The site on this ferric uptake regulation protein, from Nitrosomonadaceae, posed a problem of mixed chemistry: tryptophan and leucine side chains lay among charged residues and loop backbone. A nanobody had to cover the greasy parts without stranding polar groups away from water. None of these binders was made or assayed, so all structures and outcomes are computed.

Target sequence: MERNTRQRNAILGVITEAGRPLSTQEILVEGQAAVPSLSIATVYRTLKDLITEGWIVPVKLPGEADRYELTKLGKHYHFKCSSCSKVFDIHERIKNNNLPAPADFIVESYDLILYGRCSECVPKPGGTEPGVAKHLV

Starting nanobody: EVQLVESGGGLVQPGGSLRLSCAASGYTSSIINMGWYRQAPGKGREFVAAINWIGAAIYADSVKGRFTISRDNSKNTVYLQMNSLRAEDTAVYYCAAQDSYRGRYAYWGQGTQVTVSS

Backbone model:
């Protein structure tokens, strides 16, 4: 019955408050503020249960360990900071008529991942150092 | 935007029951999770219960077995049935909702007072 309800509530709470996909290490560190004995093994088990129950989904990025975010109903995309490795949500879409597709092909779906530097990793203005999001393909 | 309106608070004796309601209006199709938080005088806001869009519920230890969260998606309303009320349940109860774009509770009601006293 108390399958570590405090641990489960702490993990879900951390993910809820973050407002972005979190790595298991980020979840562990933040969850330990509420439950100091929280272990990485407990985080993995709890994430599996929360996925099964529909609270969270894994965020899959090429060549990366999974991140975890609250389940969402709308399509959204992701930005990965190359400096701090944090992942952020992108809510804007590319309009379909701007996608490069061969003639007579119909695009049914796409995925988008941006790589660059987040606002915390962009140099502060005092010069004109550009913060550049790299648009791939 | 989403607006949340709580109702159903009041004065009740220990051992009694109350049913809180929270009606959502506006762009409610974007709402995924809804929940209840409470804040007693001199204390921080604490989690009470949450329910996701497919009906799975989670509860704080202090209310498990006494409180039941439920959801009527056709009315965009979440309910908190509170049974076996105790003096320590006295608080302002806040409804919260998470939309599909923010990944956190973005909308909060103004709260409804629950007082458990003889």
């Amino acid at each position: 019955m108390e399958r570590n309800t405090r641990q489960r509530n702490a993990i879900l709470g951390v993910i809820t408050e973050a407002g972005r996909p979190l790595s298991t290490q980020e979840i562990l560190v933040e969850g330990q503020a509420a439950v100091p004995s929280l272990s990485i093994a407990t985080v993995y088990r709890t994430l599996k249960d929360l996925i099964t129950e529909g609270w969270i989904v894994p965020v899959k990025l090429p060549g990366e360990a999974d991140r975890y975010e609250l389940t969402k109903l709308g399509k959204h995309y992701h930005f990965k900071c190359s400096s701090c490795s944090k992942v952020f949500d992108i809510h804007e879409r590319i309009k379909n008529n701007n996608l490069p597709a061969p003639a007579d092909f119909i695009v049914e779906s796409y995925d988008l991942i941006l790589y660059g530097r987040c606002s915390e990793c962009v140099p502060k203005p005092g010069g004109t150092e550009p913060g550049v999001a790299k648009h791939l393909v | 935007e989403v607006q949340l309106v709580e109702s159903g608070g009041g004065l009740v004796q220990p051992g009694g029951s109350l049913r809180l309601s929270c009606a959502a209006s506006g762009y409610t199709s974007s709402i995924i999770n809804m929940g209840w938080y409470r804040q007693a005088p001199g204390k921080g806001r604490e989690f009470v219960a949450a329910i996701n869009w497919i009906g799975a519920a989670i509860y704080a230890d202090s209310v498990k077995g006494r409180f039941t969260i439920s959801r009527d998606n056709s009315k965009n309303t979440v309910y908190l049935q509170m049974n076996s009320l105790r003096a320590e349940d006295t608080a302002v109860y806040y409804c919260a909702a998470q939309d599909s774009y923010r990944g956190r509770y973005a909308y909060w009601g103004q709260g409804t007072q629950v007082t458990v006293s003889s």

Numbering runs sequentially along each chain rather than by an antibody scheme. Residues spelled out in full belong to the binder, and three-letter names to the target. Each trial was built on and compared with the reference, the best design up to that point.

The first trial changed isoleucine 54 to aspartate in CDR2 and tyrosine 105 to arginine in CDR3. The isoleucine had grazed Glu53 and Gly54, while the tyrosine rested on Thr16. The variant was predicted to bind far worse and had no reliable pose. A carboxylate near Glu53 or the loss of the ring could each have been responsible.

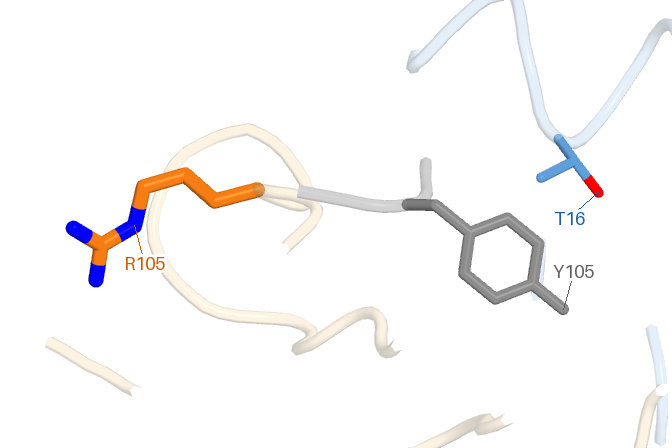
Tyrosine 105 to arginine near Thr16, overlaid on the reference pose, with the old side chain gray, the new one orange and the target blue. Dashes in these pictures mark polar contacts in a single prediction; the description keeps to bonds found in a majority of the models.

Trial 2 took isoleucine 58 to tyrosine, at a CDR2 position nestled against Arg8, Asn9, Leu12 and Trp55. The modelled interaction got weaker, and the binder's placement became uncertain. That partly hydrophobic patch probably fitted a compact, branched side chain better than a long ring.

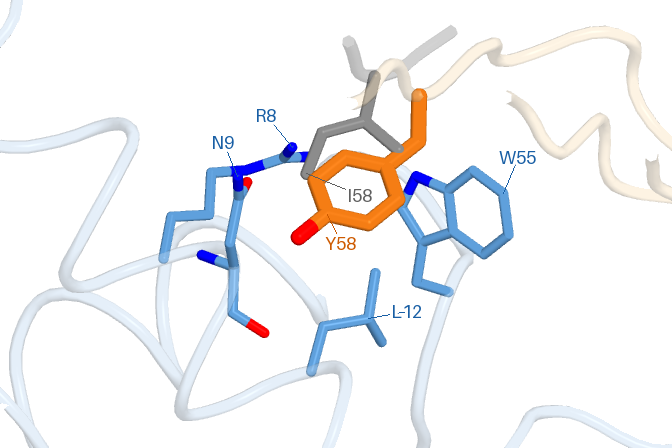
Isoleucine 58 to tyrosine, with Arg8, Asn9, Leu12 and Trp55.

In trial 3, tyrosine 101 to alanine altered a CDR3 residue whose backbone hydrogen-bonded to His91. By the model, this variant was less likely to bind, and no clear pose emerged. Alanine can make the same backbone bond, so that contact does not explain the loss; the ring may have supported the loop.

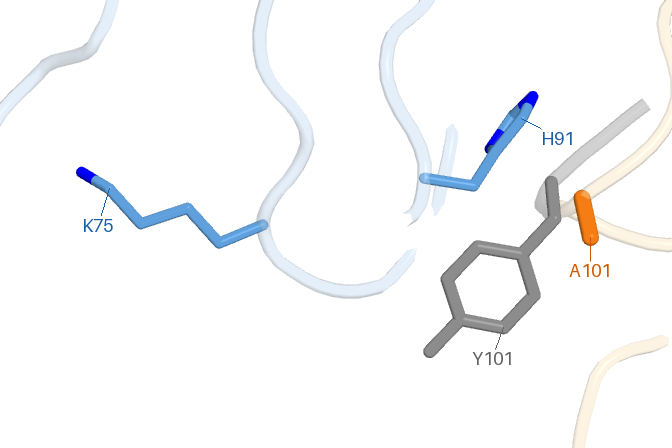
Tyrosine 101 to alanine, beside Lys75 and His91.

Trial 4 combined serine 29 to glycine and asparagine 33 to histidine, both in CDR1, with tyrosine 59 to proline in CDR2. The serine had no steady contact, the asparagine lay against Trp55, and the tyrosine's backbone bonded to Asn9. Predicted binding was worse, with no dependable pose. Proline lacks an amide hydrogen and constrains the backbone, but its effect could not be separated from the others.

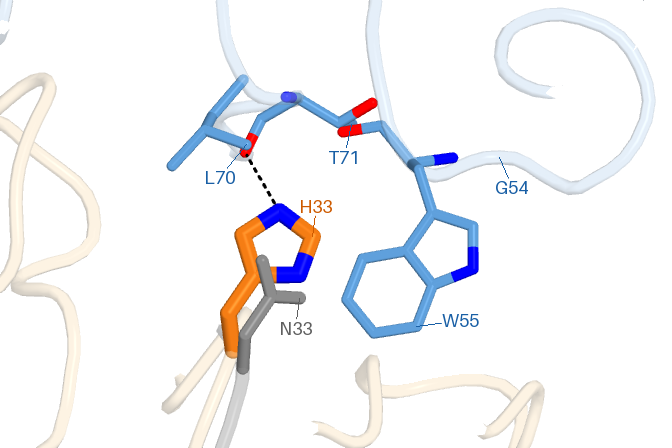
Asparagine 33 to histidine, with Gly54, Trp55, Leu70 and Thr71.

Trial 5 introduced isoleucine 31 to tyrosine, isoleucine 32 to tryptophan and alanine 57 to phenylalanine. Isoleucine 32 had leaned on Lys72 and Leu73, alanine 57 just reached Trp55, and isoleucine 31 had no lasting partner. The modelled interaction became much weaker and the pose unreliable. The added rings may together have crowded the interface.

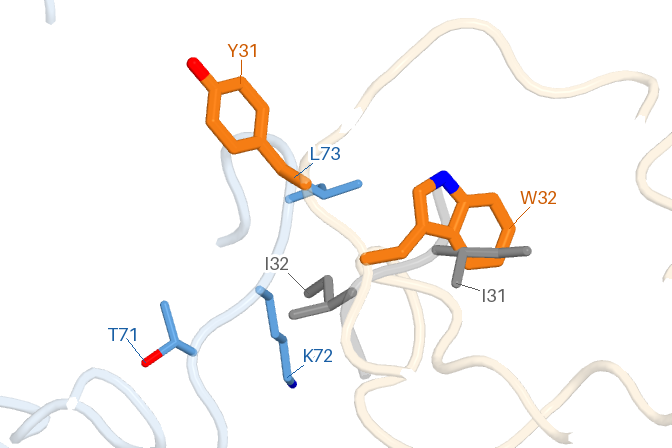
Isoleucine 32 to tryptophan and isoleucine 31 to tyrosine, near Thr71, Lys72 and Leu73.

Arginine 104 to threonine, in trial 6, shortened a CDR3 side chain that brushed Thr16, Glu17, Gly19 and Leu70. The design was predicted to bind worse and could not be placed with confidence. Such light contacts explain little, although an attraction to Glu17 may have been lost.

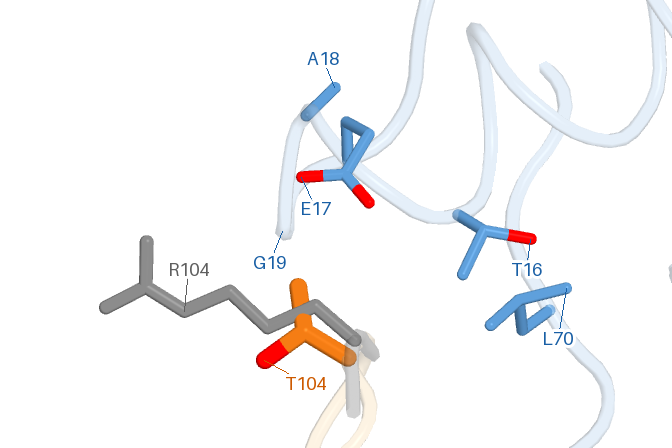
Arginine 104 to threonine, alongside Thr16 through Gly19 and Leu70.

Trial 7 joined isoleucine 58 to serine, tyrosine 101 to threonine and arginine 102 to leucine. The isoleucine had covered the patch around Leu12 and Trp55, the tyrosine's backbone bonded to His91, and the arginine skimmed Gly19 and His91. Binding became far less likely, by the model, and the pose was unresolved. Serine probably left the patch underfilled, though any of the substitutions could have contributed.

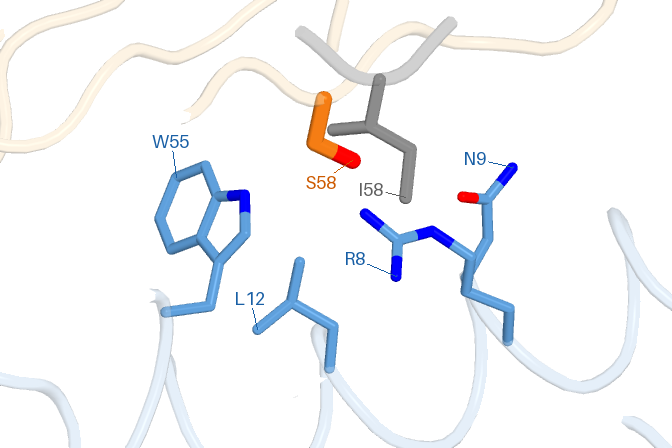
Isoleucine 58 to serine, with Arg8, Asn9, Leu12 and Trp55.

Trial 8 changed only tyrosine 105 to valine, at the contact with Thr16. The modelled interaction got much weaker, leaving no trustworthy pose. Together with the earlier arginine variant, this suggested that a broad ring mattered here, either to cover Thr16 or to brace CDR3.

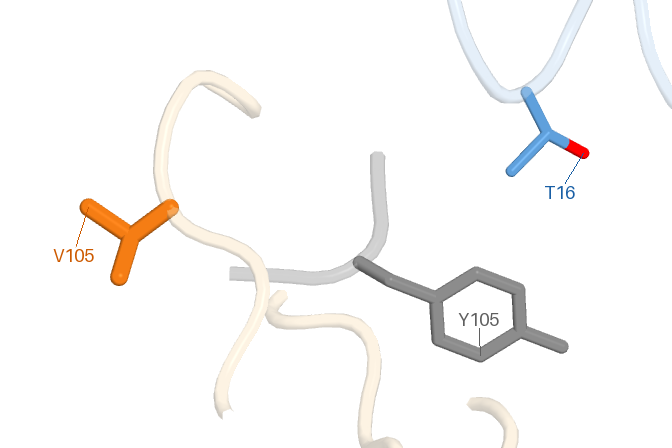
Tyrosine 105 to valine near Thr16, overlaid on the reference pose.

Trial 9 paired isoleucine 32 to asparagine with serine 100 to glutamate in CDR3. Both old residues had touched Leu73, and the isoleucine also met Lys72. The pair was predicted to bind better and became the reference. Asparagine 32 hydrogen-bonded to the backbone of Thr71 while staying against Leu73. Glutamate 100 lay along Lys72 and Leu73 and bonded to the backbone of Leu73 and Gly74. The gain probably came from giving this loop's backbone polar partners, though neither substitution was tried alone.

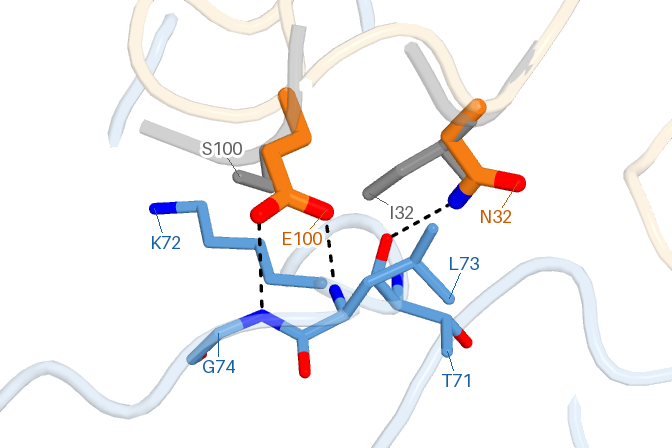
Serine 100 to glutamate and isoleucine 32 to asparagine, along Thr71 through Gly74.

Trial 10 made serine 29 to threonine, glycine 103 to glutamine and arginine 104 to methionine. The old contacts were all faint: serine with Leu73, glycine with Thr16 and Leu70, and arginine with Thr16 and Glu17. The model rated binding less likely and gave no firm pose. Removing the arginine again accompanied a loss, but the contacts did not identify a cause.

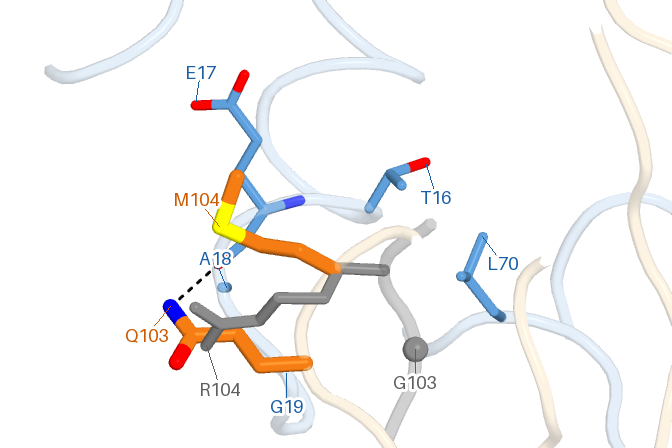
Glycine 103 to glutamine and arginine 104 to methionine, near Thr16 through Gly19 and Leu70.

In trial 11, asparagine 33 to aspartate came with tyrosine 59 to histidine and, in CDR3, glutamine 98 to phenylalanine. These residues had respectively lain on Trp55, bonded through the backbone to Asn9, and grazed Leu70. Predicted binding was far worse, with the pose in doubt. Burying a charge against Trp55 was one possible cost.

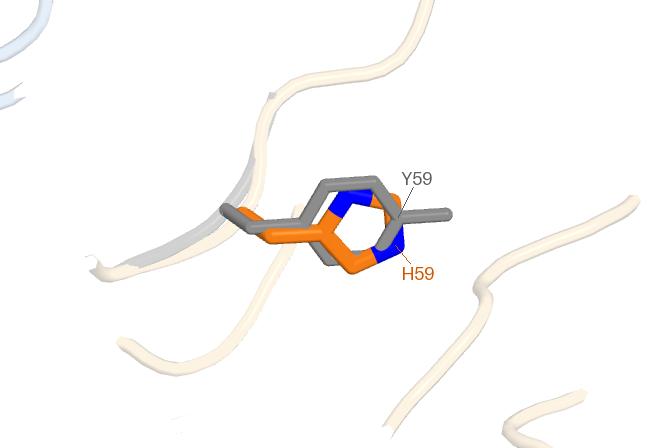
Tyrosine 59 to histidine, overlaid on the reference pose, with no target residue close enough to draw.

Trial 12 tried asparagine 33 to leucine, glutamine 98 to glutamate and glycine 103 to histidine. The asparagine had sat against Trp55, the other two lightly met Leu70, and the glycine also brushed Thr16. The modelled interaction weakened sharply, and no convincing pose remained. A charge beside Leu70 or a ring in place of glycine may have been hard to accommodate.

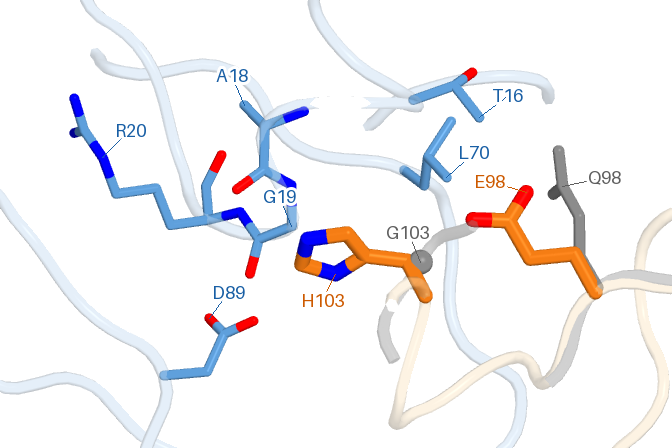
Glycine 103 to histidine and glutamine 98 to glutamate, overlaid on the reference pose near Thr16, Gly19, Leu70 and Asp89.

Trial 13 coupled asparagine 33 to phenylalanine, at the Trp55 contact, with glutamate 100 to serine, at the residue bonded to the Leu73 and Gly74 backbone. The variant was much less likely to bind, by the model, and lacked a settled pose. Serine probably could not reach that backbone, and position 33 may have needed its small, neutral amide.

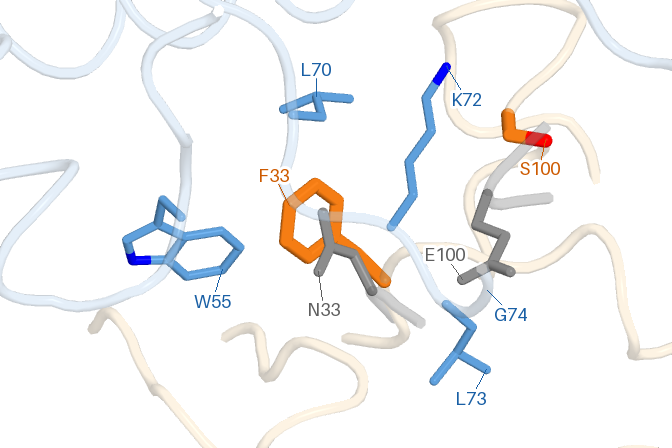
Glutamate 100 to serine and asparagine 33 to phenylalanine, with Trp55, Leu70 and Lys72 through Gly74.

Trial 14 made asparagine 52 to methionine and tyrosine 59 to arginine in CDR2. The asparagine had bonded to the Glu53 backbone while touching Trp55, and the tyrosine's backbone bonded to Asn9. The design was predicted to bind much worse, without a credible pose. Methionine could not replace the amide's hydrogen bond, which may account for part of the drop.

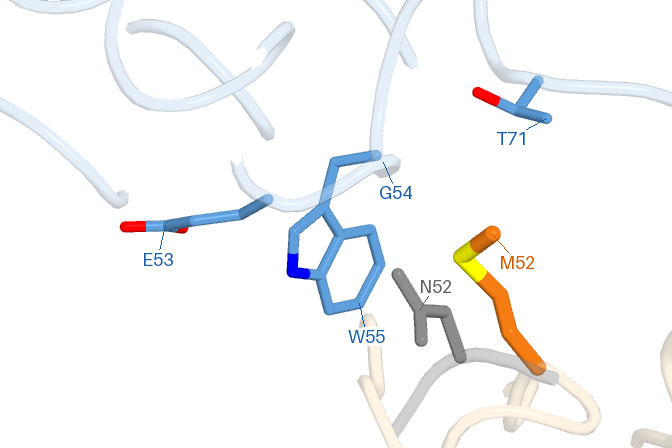
Asparagine 52 to methionine, with Glu53, Gly54, Trp55 and Thr71.

Trial 15 took glutamine 98 to tyrosine, where the glutamine had only grazed Leu70. The modelled interaction got much stronger, and the substitution was carried into the reference. The tyrosine packed against Thr16 and Leu70 and hydrogen-bonded to the Thr16 backbone, apparently filling underused space. Alanine 56 also settled on Trp55, while glutamate 100 lost its packing on Leu73 and tyrosine 101 its bond to His91. Phenylalanine at position 98 had come with other changes, so the hydroxyl's value remained unclear.

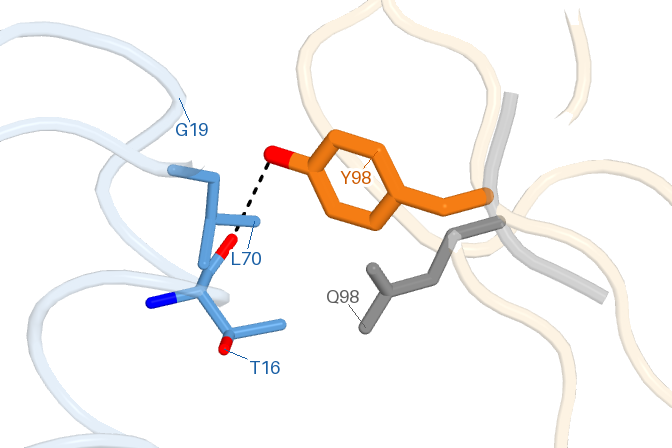
Glutamine 98 to tyrosine, among Thr16, Gly19 and Leu70.

Trial 16 brought together asparagine 32 to leucine, asparagine 52 to methionine and tyrosine 101 to threonine. The asparagines had bonded to the backbone at Thr71 and Glu53, respectively, and the tyrosine rested on His91. By the model, binding was far less likely and the pose uncertain. The hydrophobic replacements probably left those backbone groups unsatisfied.

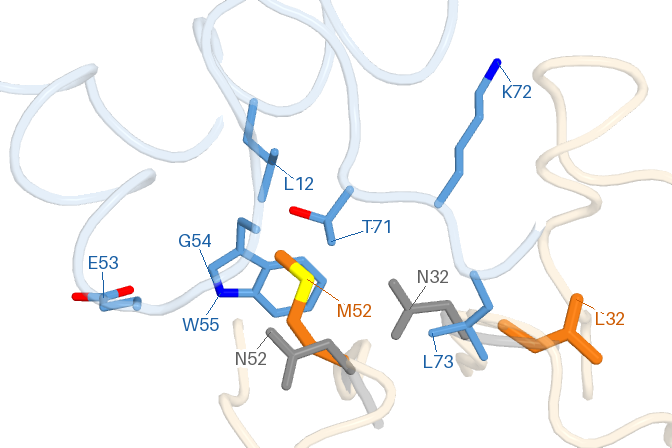
Asparagine 52 to methionine and asparagine 32 to leucine, overlaid on the reference pose near Glu53, Trp55, Thr71 and Leu73.

Trial 17 combined tryptophan 53 to arginine and alanine 57 to threonine in CDR2 with glycine 103 to asparagine. The tryptophan had lain on Leu73, the alanine brushed Arg8 and Trp55, and the glycine skimmed Thr16, Glu17 and Gly19. This design was predicted to bind better and replaced the reference. Arginine 53 hardly reached Leu73, but the threonine's backbone bonded to Arg8, and asparagine 103 bonded to Lys72, Asp89 and the Gly19 backbone. Glutamate 100 regained its Leu73 packing and added a backbone bond to Lys72, while tyrosine 98 lost its bond to Thr16. The new polar network plausibly outweighed the losses, though no substitution was isolated.

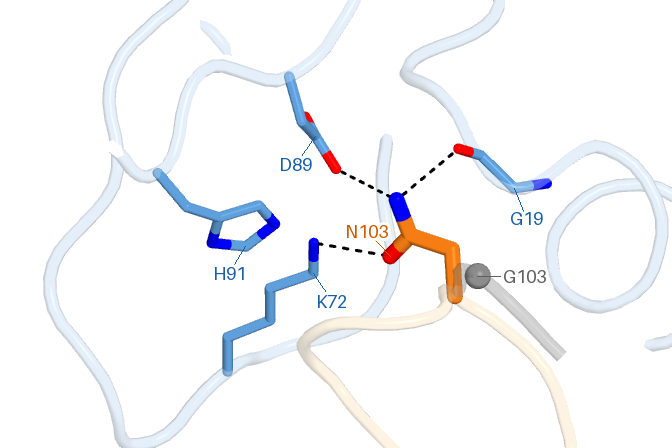
Glycine 103 to asparagine, with Gly19, Lys72, Asp89 and His91.

Trial 18 changed isoleucine 31 to leucine, asparagine 52 to leucine and tyrosine 98 to histidine. The isoleucine had lightly touched Leu73, the asparagine engaged Glu53 and Trp55, and the tyrosine covered Thr16 and Leu70. The modelled interaction was far weaker, with no reliable pose. Losing the bond to Glu53 and shrinking the ring at position 98 were both plausible causes.

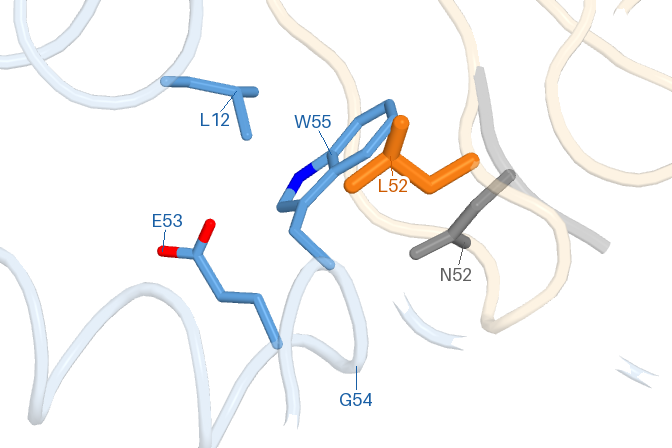
Asparagine 52 to leucine, overlaid on the reference pose near Leu12, Glu53, Gly54 and Trp55.

The best design was therefore that of trial 17, which also carried the substitutions from trials 9 and 15. It had a confidently modelled interface and was predicted to bind far better than the start.

Final nanobody: EVQLVESGGGLVQPGGSLRLSCAASGYTSSINNMGWYRQAPGKGREFVAAINRIGATIYADSVKGRFTISRDNSKNTVYLQMNSLRAEDTAVYYCAAYDEYRNRYAYWGQGTQVTVSS

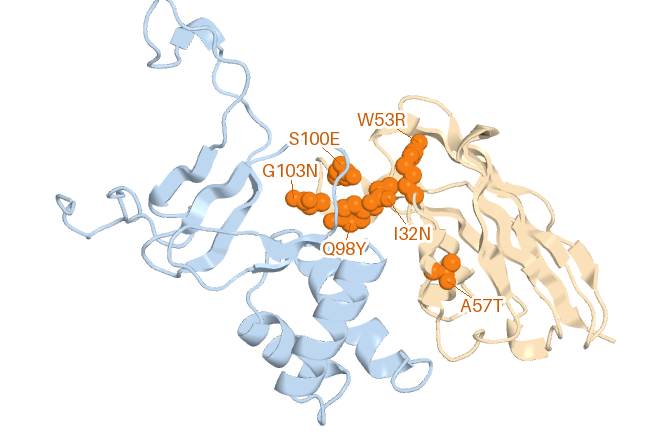
The final complex, with the target pale blue, the binder pale orange and the side chains that differ from the start as orange spheres.

The predictions favored fitted packing on the target's nonpolar surfaces: isoleucine 58 on Leu12 and Trp55, tyrosine 98 across Thr16 and Leu70, tyrosine 105 on Thr16 and tyrosine 101 on His91. Around these, they favored polar side chains that reached the target's backbone, namely asparagines 32, 52 and 103 and glutamate 100, although that evidence came from combined substitutions. Threonine 57 and tyrosine 59 held Arg8 and Asn9 through their backbones. In the framework, aspartate 61 formed a salt bridge with Arg6 and lysine 64 bonded to Thr5, but neither was varied.

The clearest things to avoid, by the model, were a bulky ring at position 58, small side chains in place of tyrosines 101 and 105, and loss of arginine 104. Every design that replaced asparagine 33 or put a hydrophobic residue at position 52 was also predicted to bind worse, always alongside other changes.